Nanobody variants against a Catenibacterium mitsuokai glycosylhydrolase

Our target was a family 1 glycosylhydrolase from Catenibacterium mitsuokai.

Target sequence, possibly a single domain: MDIYRFSISWARLYPHGDEETPNEEGIKFYDHIFKEVHKAGMRIFLTMNHYAVPLYLVEHYGGWTNRKLIEFYERFATVLFENWGEYIDYFLP

Starting nanobody sequence: QLQLVESGGGLVQAGGSMRLSCAASRNIEDFVMGWHRQAPGKQRELVAKIAGGLVYYADSVKGRFTISRDNTKNTVYLQMNSLKVEDTAVYYCAAATEEYLDDYWGQGTQVTVSS

Structure prediction before any mutation:
């Protein structure tokens, strides 16, 4: 059994991080990856990398010292699981 | 190491509601939990999945089914509303974690929706 482990780029889906809806090119990019890995018969272990905060959130909100980032991060996680949860066998948020 | 026991299945009329339970033998907070179903002559299919506070639903059940869990009771639920005849299947609870490469499965519970 083969396992594919990777992290999803927050900024690719949410270039600033505070958007209401994700970037469509980012959605297409990851949709292709998840589907190709699934076709290859691999299990997917996904890690969300909170260290890679979009620069805009650092500059305009102050990064993780601002509680608003929790809301933005939860939005990002929700979109991820809504779109690709069917492919994810383990999820480390 | 993990045992899963489904309950709550049975016969229901189309348009009705039913709630399935999956009792786990240990804490399930770190598991990706899911419900799958298998109709006669068909492949087993994913119905719903829950990880932390995040949920996923198959298109065929979205808006009608709700997956939830109670970590204090080590139990996962599937609330099924607006049931259709095509929802007739054996429903299985499943669990996965990074510690174990194989999924854990319950024995299944039959759900039969009559018209």
């Amino acid at each position: 059994m083969d396992i594919y482990r990777f992290s999803i780029s927050w900024a690719r889906l949410y270039p600033h991080g505070d958007e209401e809806t994700p970037n469509e090119e980012g959605i297409k990019f990851y949709d292709h990856i998840f589907k190709e890995v699934h076709k290859a018969g691999m299990r997917i272990f996904l890690t969300m990398n909170h260290y890679a905060v979009p620069l805009y959130l650092v500059e305009h909100y102050g990064g993780w010292t601002n509680r608003k980032l929790i809301e933005f991060y939860e939005r990002f996680a929700t979109v991820l699981f809504e779109n690709w949860g069917e492919y994810i066998d383990y999820f480390l948020p | 190491q993990l045992q899963l026991v489904e309950s709550g299945g049975g016969l229901v009329q189309a348009g009705g509601s039913m709630r399935l339970s999956c009792a786990a033998s240990r804490n399930i907070e770190d598991f990706v939990m899911g419900w799958h179903r298998q109709a006669p002559g068909k492949q087993r299919e994913l119905v719903a999945k829950i990880a932390g506070g995040l949920v996923y639903y198959a298109d065929s059940v979205k808006g009608r089914f709700t997956i939830s869990r109670d970590n204090t009771k080590n139990t996962v639920y599937l609330q099924m509303n607006s049931l259709k005849v095509e929802d007739t299947a054996v429903y299985y609870c499943a669990a996965a974690t990074e510690e174990y490469l194989d999924d854990y499965w319950g024995q299944g519970t039959q759900v039969t929706v009559s018209s």

All the structures were computer models, and all effects on binding were predicted from them rather than measured.

The first candidate carried L54I/V55L, numbered sequentially along the chain, and was predicted to bind far more poorly than its parent, the starting design. In the binder's CDR2, Leu54 had rested against the target's Ala77, Thr78, Phe81 and Phe91, while Val55 only grazed Phe81. Isoleucine branches closer to the backbone and may have fitted that patch badly, but the candidate could not be placed reliably enough to tell.

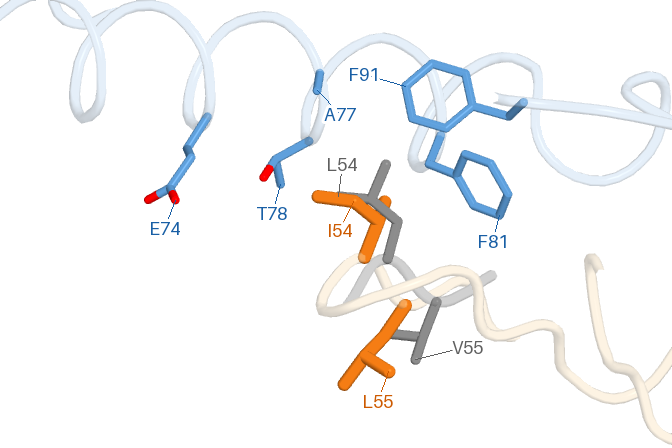
L54I/V55L, with old side chains in gray, new ones in orange, and target residues including Ala77, Thr78, Phe81 and Phe91 in blue. The close-ups each come from a single predicted structure, whose polar contacts are dashed; some don't hold up in repeat predictions, and the text doesn't count them.

L101K/D103L was flagged for a possible large loss of affinity. In the parent's CDR3, Leu101 touched the target's Met1 and Ile3 and hydrogen-bonded through its backbone to Arg43, with which the binder's Asp103 formed a salt bridge. No dependable pose emerged, but adding a positive charge and removing a negative one near an arginine was plausibly unfavorable.

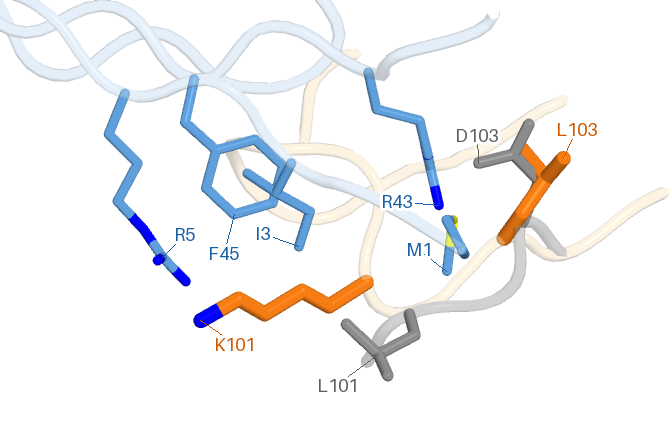
L101K/D103L laid onto the parent's pose, beside target Met1, Ile3 and Arg43.

Scoring placed A96D/L101W below the parent in predicted binding. Ala96, in CDR3, had lightly brushed the target's Arg43 and Asp89. An aspartate there might have been repelled by Asp89, or tryptophan might have been too bulky for leucine's place against Met1 and Ile3. The new pose was too uncertain to say.

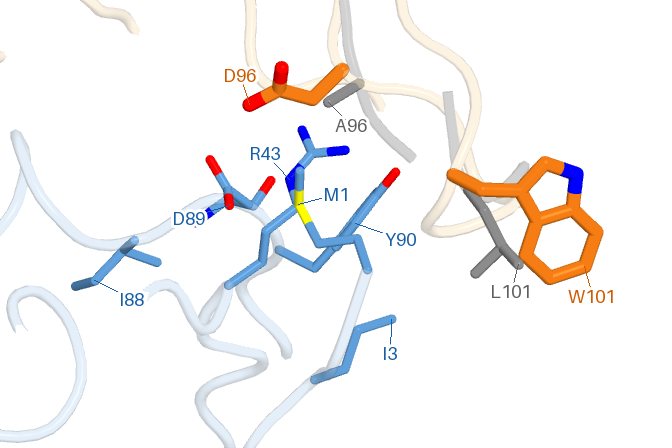
A96D/L101W near target Met1, Ile3, Arg43 and Asp89.

With A51G/L101P, binding was expected to be poorer. Glycine removed the methyl group that CDR2's Ala51 had set against the target's Phe81 and Phe91. Proline constrained the binder's backbone just where it had bonded to the target's Arg43. Either could have mattered, and modelling settled on no clear arrangement.

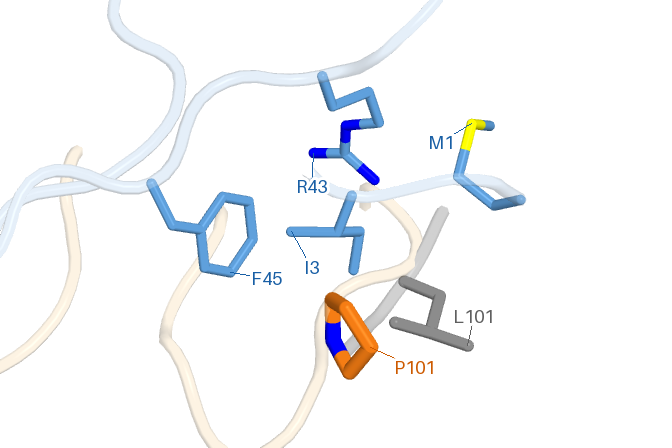
L101P with target Met1, Ile3, Arg43 and Phe45.

D30E/V32G drew a flag for a possible drop in affinity. In CDR1, Asp30 had scarcely reached the target's Tyr90, whereas Val32 lay against both Asp89 and Tyr90. Losing the valine side chain seemed the likelier cause, though there was no trustworthy pose to check.

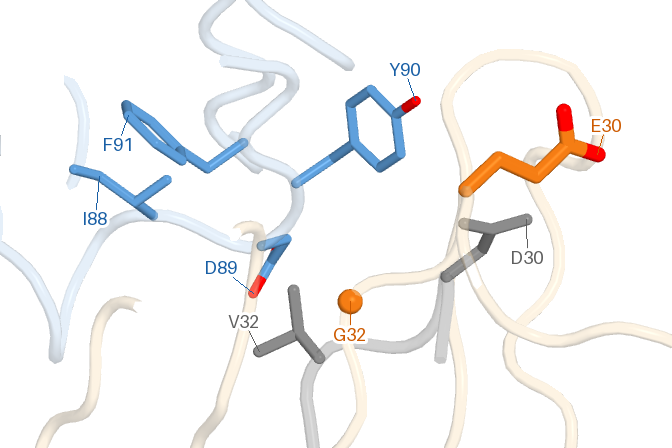
D30E/V32G beside target Asp89, Tyr90 and Phe91.

L54F ranked above the parent in predicted binding and was carried forward. The binder's Phe54 kept leucine's contacts with the target's Ala77, Thr78, Phe81 and Phe91, and reached Pro93 as well. Because this replacement came alone, the gain belonged to it. A broad, flat ring probably covered this largely hydrophobic, aromatic patch more fully.

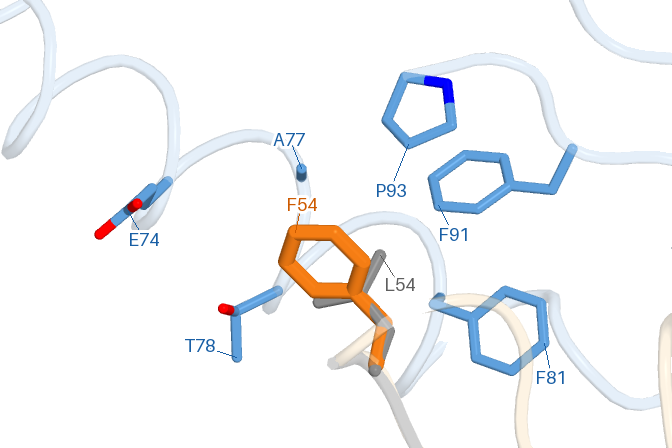
L54F among target Ala77, Thr78, Phe81, Phe91 and Pro93.

Making F54P/Y100L in this new parent was predicted to weaken binding. Pro54 held on to only Ala77 and Phe81 of the target. In CDR3, Leu100 met the target's Ile3 and Phe45, where tyrosine had merely skimmed Arg43. Meanwhile, the binder's Lys49 left target Phe81, and Leu101 lost its backbone bond to Arg43. The added packing apparently could not repay those losses.

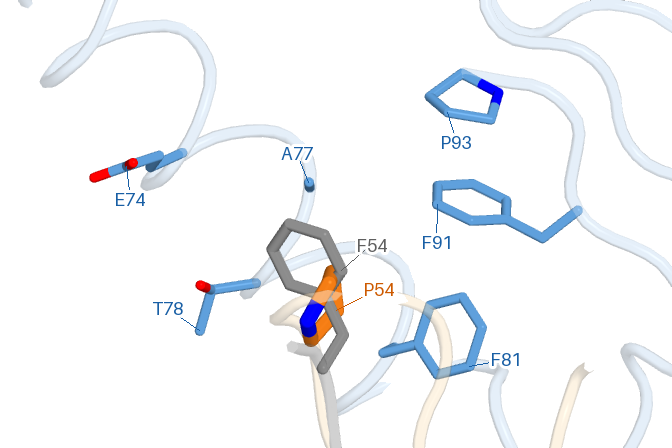
F54P with target Ala77, Phe81, Phe91 and Pro93.

K49N/Y100W was flagged as a possible loss of affinity. The parent's Lys49, in CDR2, lay against the target's Phe81, hydrogen-bonded to the backbone of Gly85, Glu86 and Ile88, and formed a salt bridge with Asp89. Asparagine, shorter and neutral, probably could not do the same. The candidate's placement remained unresolved, however, and the bulky Trp100 may have contributed.

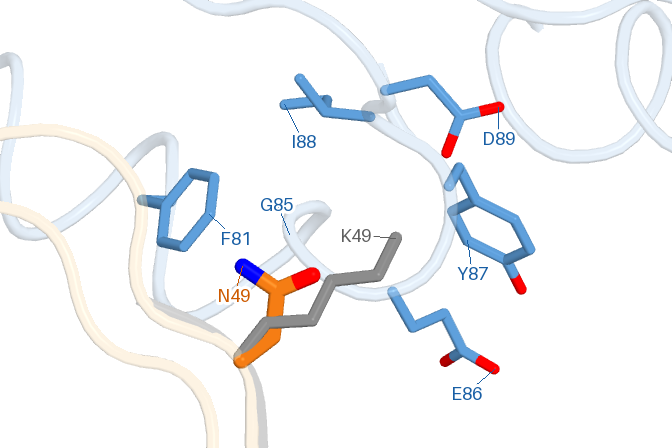
K49N superimposed on the parent's pose, near target Gly85, Glu86, Ile88 and Asp89.

Scoring put T97D/E98P above the parent in predicted binding, and both CDR3 replacements were kept. Glu98 had contacted the target's Phe45 and Tyr90, hydrogen-bonding to the latter, whereas Pro98 sat against Phe45 and Leu92. Position 97 stayed at the margin. Elsewhere, the binder's Val32 traded target Asp89 for Phe91, Ala96 gained Tyr90, and Leu101 gained Phe45, while Lys49 gave up Phe81 and its salt bridge. Proline may have shaped the loop to suit these hydrophobic strand residues, though its effect was not separated from that of Asp97.

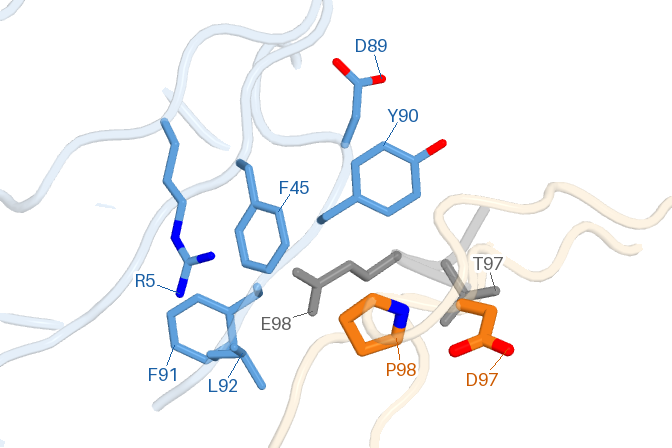
T97D/E98P beside target Phe45, Asp89, Tyr90 and Leu92.

With K49Y/D103Q, binding was expected to be far poorer. The parent's Lys49 still bonded to the target's backbone at Gly85, Glu86 and Ile88, and its Asp103 now hydrogen-bonded to target Tyr90 besides pairing with Arg43. No convincing pose was found. Tyrosine presumably could not mimic lysine's ammonium group, and neutral glutamine could not form a salt bridge.

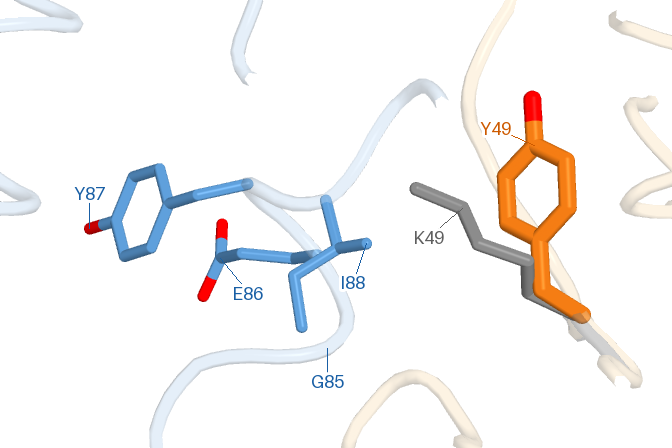
K49Y laid onto the parent's pose, with target Gly85, Glu86, Tyr87 and Ile88.

The flag on V32H/A51M was for a possible decline in affinity. His32 kept valine's contacts with the target's Tyr90 and Phe91 and added a hydrogen bond to the Phe91 backbone. Met51 stayed on target Phe81 but exchanged Phe91 for Ile88. The binder's Lys49 now leaned on Glu86 without bonding to its backbone, and Pro98 lost target Phe45. The larger side chains may have nudged the binder out of position, outweighing the new bond.

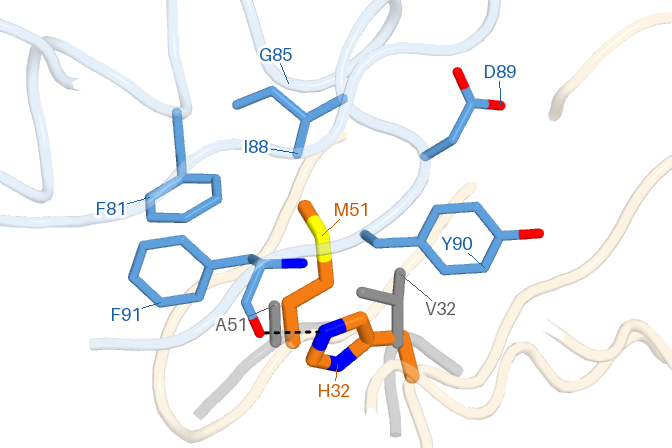
V32H/A51M near target Phe81, Ile88, Tyr90 and Phe91.

G52Y/L101V came out above the parent in predicted binding and took its place. Gly52, in CDR2, had made no lasting contact, but Tyr52 lay against the target's Phe91 and Pro93. Leu101 had by then been touching target Ile3, Phe45 and Tyr90, and Val101 kept that packing while losing a backbone hydrogen bond to Tyr90. The new aromatic contact was a plausible source of the gain, although neither replacement was tried alone.

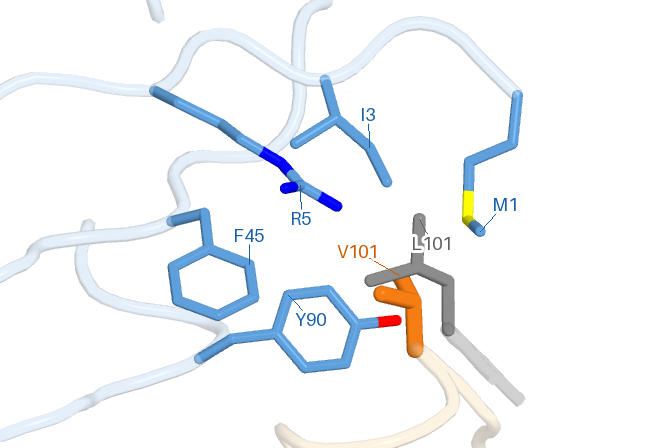
L101V among target Ile3, Phe45 and Tyr90.

Introducing F54M/Y56K into CDR2 was predicted to make binding poorer. In the parent, Phe54 touched the target's Glu74, Ala77 and Phe81, and methionine swapped Glu74 for Phe91. Like Tyr56, Lys56 lay along target Gly85 and Glu86, but it hydrogen-bonded to the backbone of Glu82 instead of to Glu86, and no salt bridge appeared. Rigid rings seemed to suit this helical surface better than flexible chains.

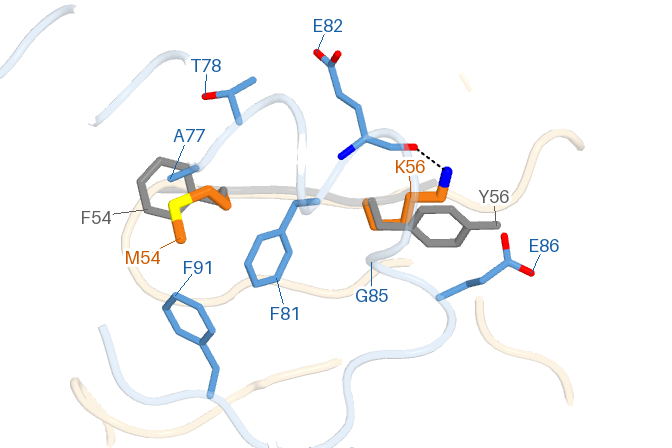
F54M/Y56K with target Ala77, Phe81, Glu82, Gly85 and Glu86.

A51M/P98Y was flagged for a possible steep fall in affinity. Met51 added the target's Ile88 to alanine's Phe81 and Phe91, and Tyr98 added Tyr90 to proline's Phe45 and Leu92. The only contact lost was between the binder's Val32 and target Phe91, so the contacts did not explain so large a setback. Crowding or an altered loop shape might have been responsible.

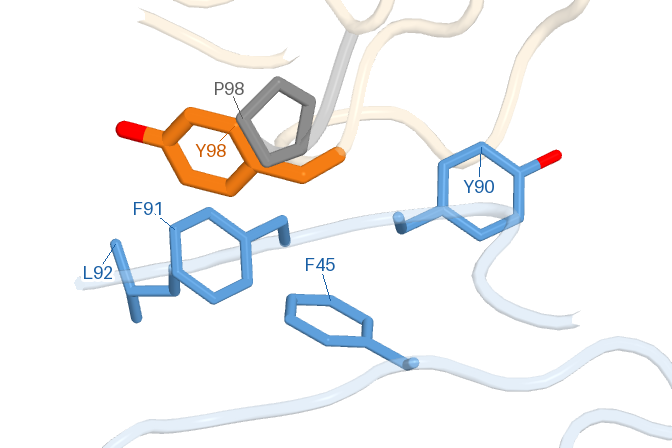
P98Y beside target Phe45, Tyr90, Phe91 and Leu92.

Scoring left D30S/P98L far below the parent in predicted binding. Ser30, like the aspartate, hardly met the target's Phe91. Leu98 kept target Phe45 but moved from Leu92 to Tyr90. The binder's Val32 lost Phe91, its Val101 lost Ile3, and its Phe54 shifted from Glu74 to Phe91. Such scattered changes suggested that proline had supplied a backbone shape that hydrophobicity alone could not replace.

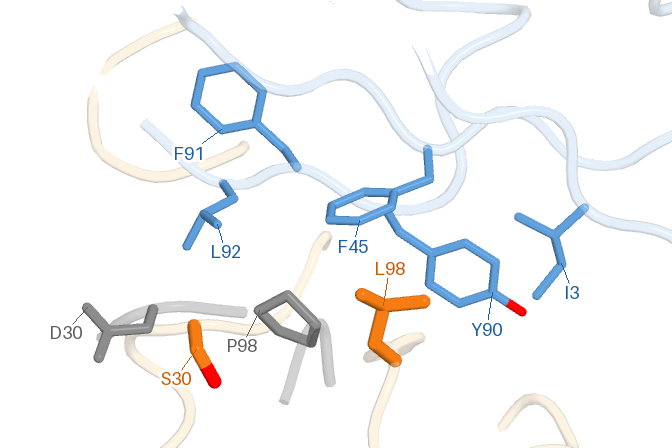
D30S/P98L near target Phe45, Tyr90, Phe91 and Leu92.

With K49S/V55A, binding was expected to be much poorer. The parent's Lys49 bonded to the target's backbone at Gly85 and Ile88, whereas Ser49 only just reached Gly85. The binder's Tyr56 also lost its hydrogen bond to Glu86. Position 55 grazed target Phe81 and Glu82 both before and after, so serine's short reach was the likelier explanation.

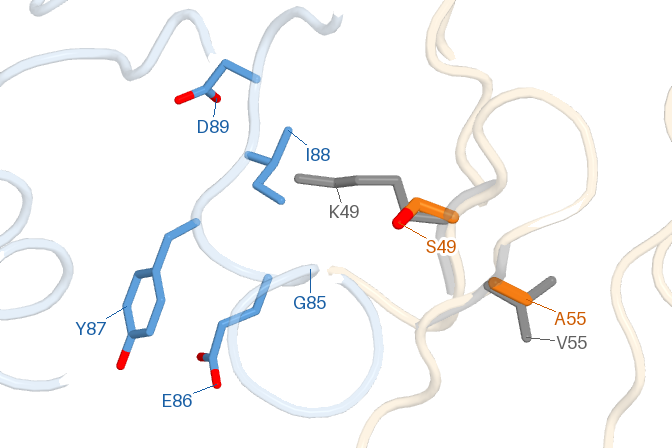
K49S/V55A with target Gly85, Glu86, Ile88 and Asp89.

P98S/D103G raised a flag for a possible large loss of affinity. Ser98 touched the target's Phe45 and Tyr90 but no longer Leu92, and Gly103 gave up both the Arg43 salt bridge and the Tyr90 hydrogen bond. The binder's Ala96 left Tyr90, its Val32 slid from Phe91 to Asp89, and its Phe54 moved from Glu74 to Phe91. Lys49 regained its salt bridge with target Asp89, apparently too little to offset what may have been a looser CDR3.

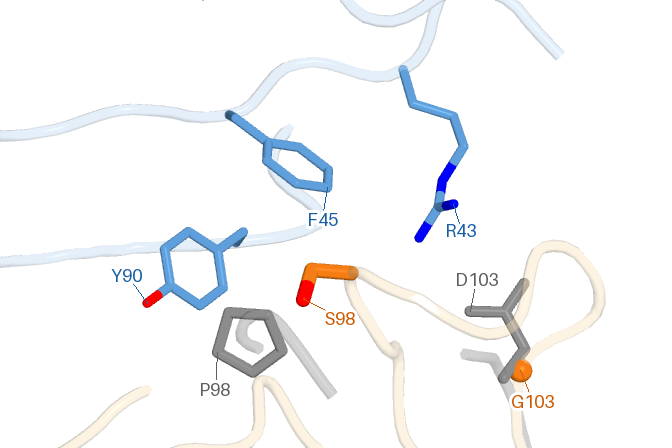
P98S/D103G, with the parent laid onto the candidate's pose, near target Arg43, Phe45 and Tyr90.

The best design of the series combined L54F, T97D/E98P and G52Y/L101V. It ranked far above the start in predicted binding, and its interface was modelled with confidence.

Its sequence was: QLQLVESGGGLVQAGGSMRLSCAASRNIEDFVMGWHRQAPGKQRELVAKIAYGFVYYADSVKGRFTISRDNTKNTVYLQMNSLKVEDTAVYYCAAADPEYVDDYWGQGTQVTVSS

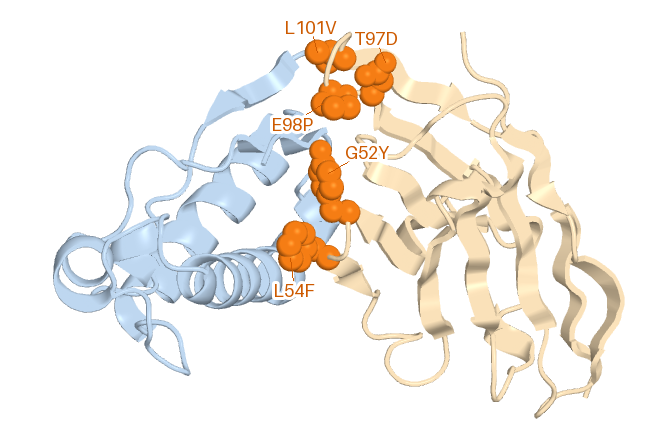
The whole final complex, with the target in pale blue, the binder in pale orange, and side chains that differ from the start as orange spheres.

So what did this target want from a binder? Most replacements came in pairs, so the preferences at single positions were largely inferred. The predictions favored aromatic rings in CDR2, most clearly phenylalanine at 54, which ended up against the target's Glu74, Ala77 and Phe81. They also favored tyrosine at 52 over Phe91 and Pro93, and tyrosine at 56 along Gly85 and Glu86. Nearby, they preferred compact hydrophobic side chains, with the binder's Ala51 on target Phe81 and Phe91, and its Val32 on Tyr90 and Phe91. In CDR3, they favored proline at 98 against the target's Phe45 and Leu92, and a modest aliphatic residue such as valine at 101 against Ile3, Phe45 and Tyr90.

Around that packing, the predictions favored keeping the binder's charged anchors: Lys49, long enough to hydrogen-bond to the target's backbone at Gly85 and Ile88, and Asp103, paired with Arg43 and bonded to Tyr90. They went against candidates that replaced either anchor, gave up Pro98 or the rings at 54 and 56, shrank or enlarged positions 32 and 51, or put lysine, tryptophan or proline at 101. Extra contacts alone were no guarantee of better predicted binding.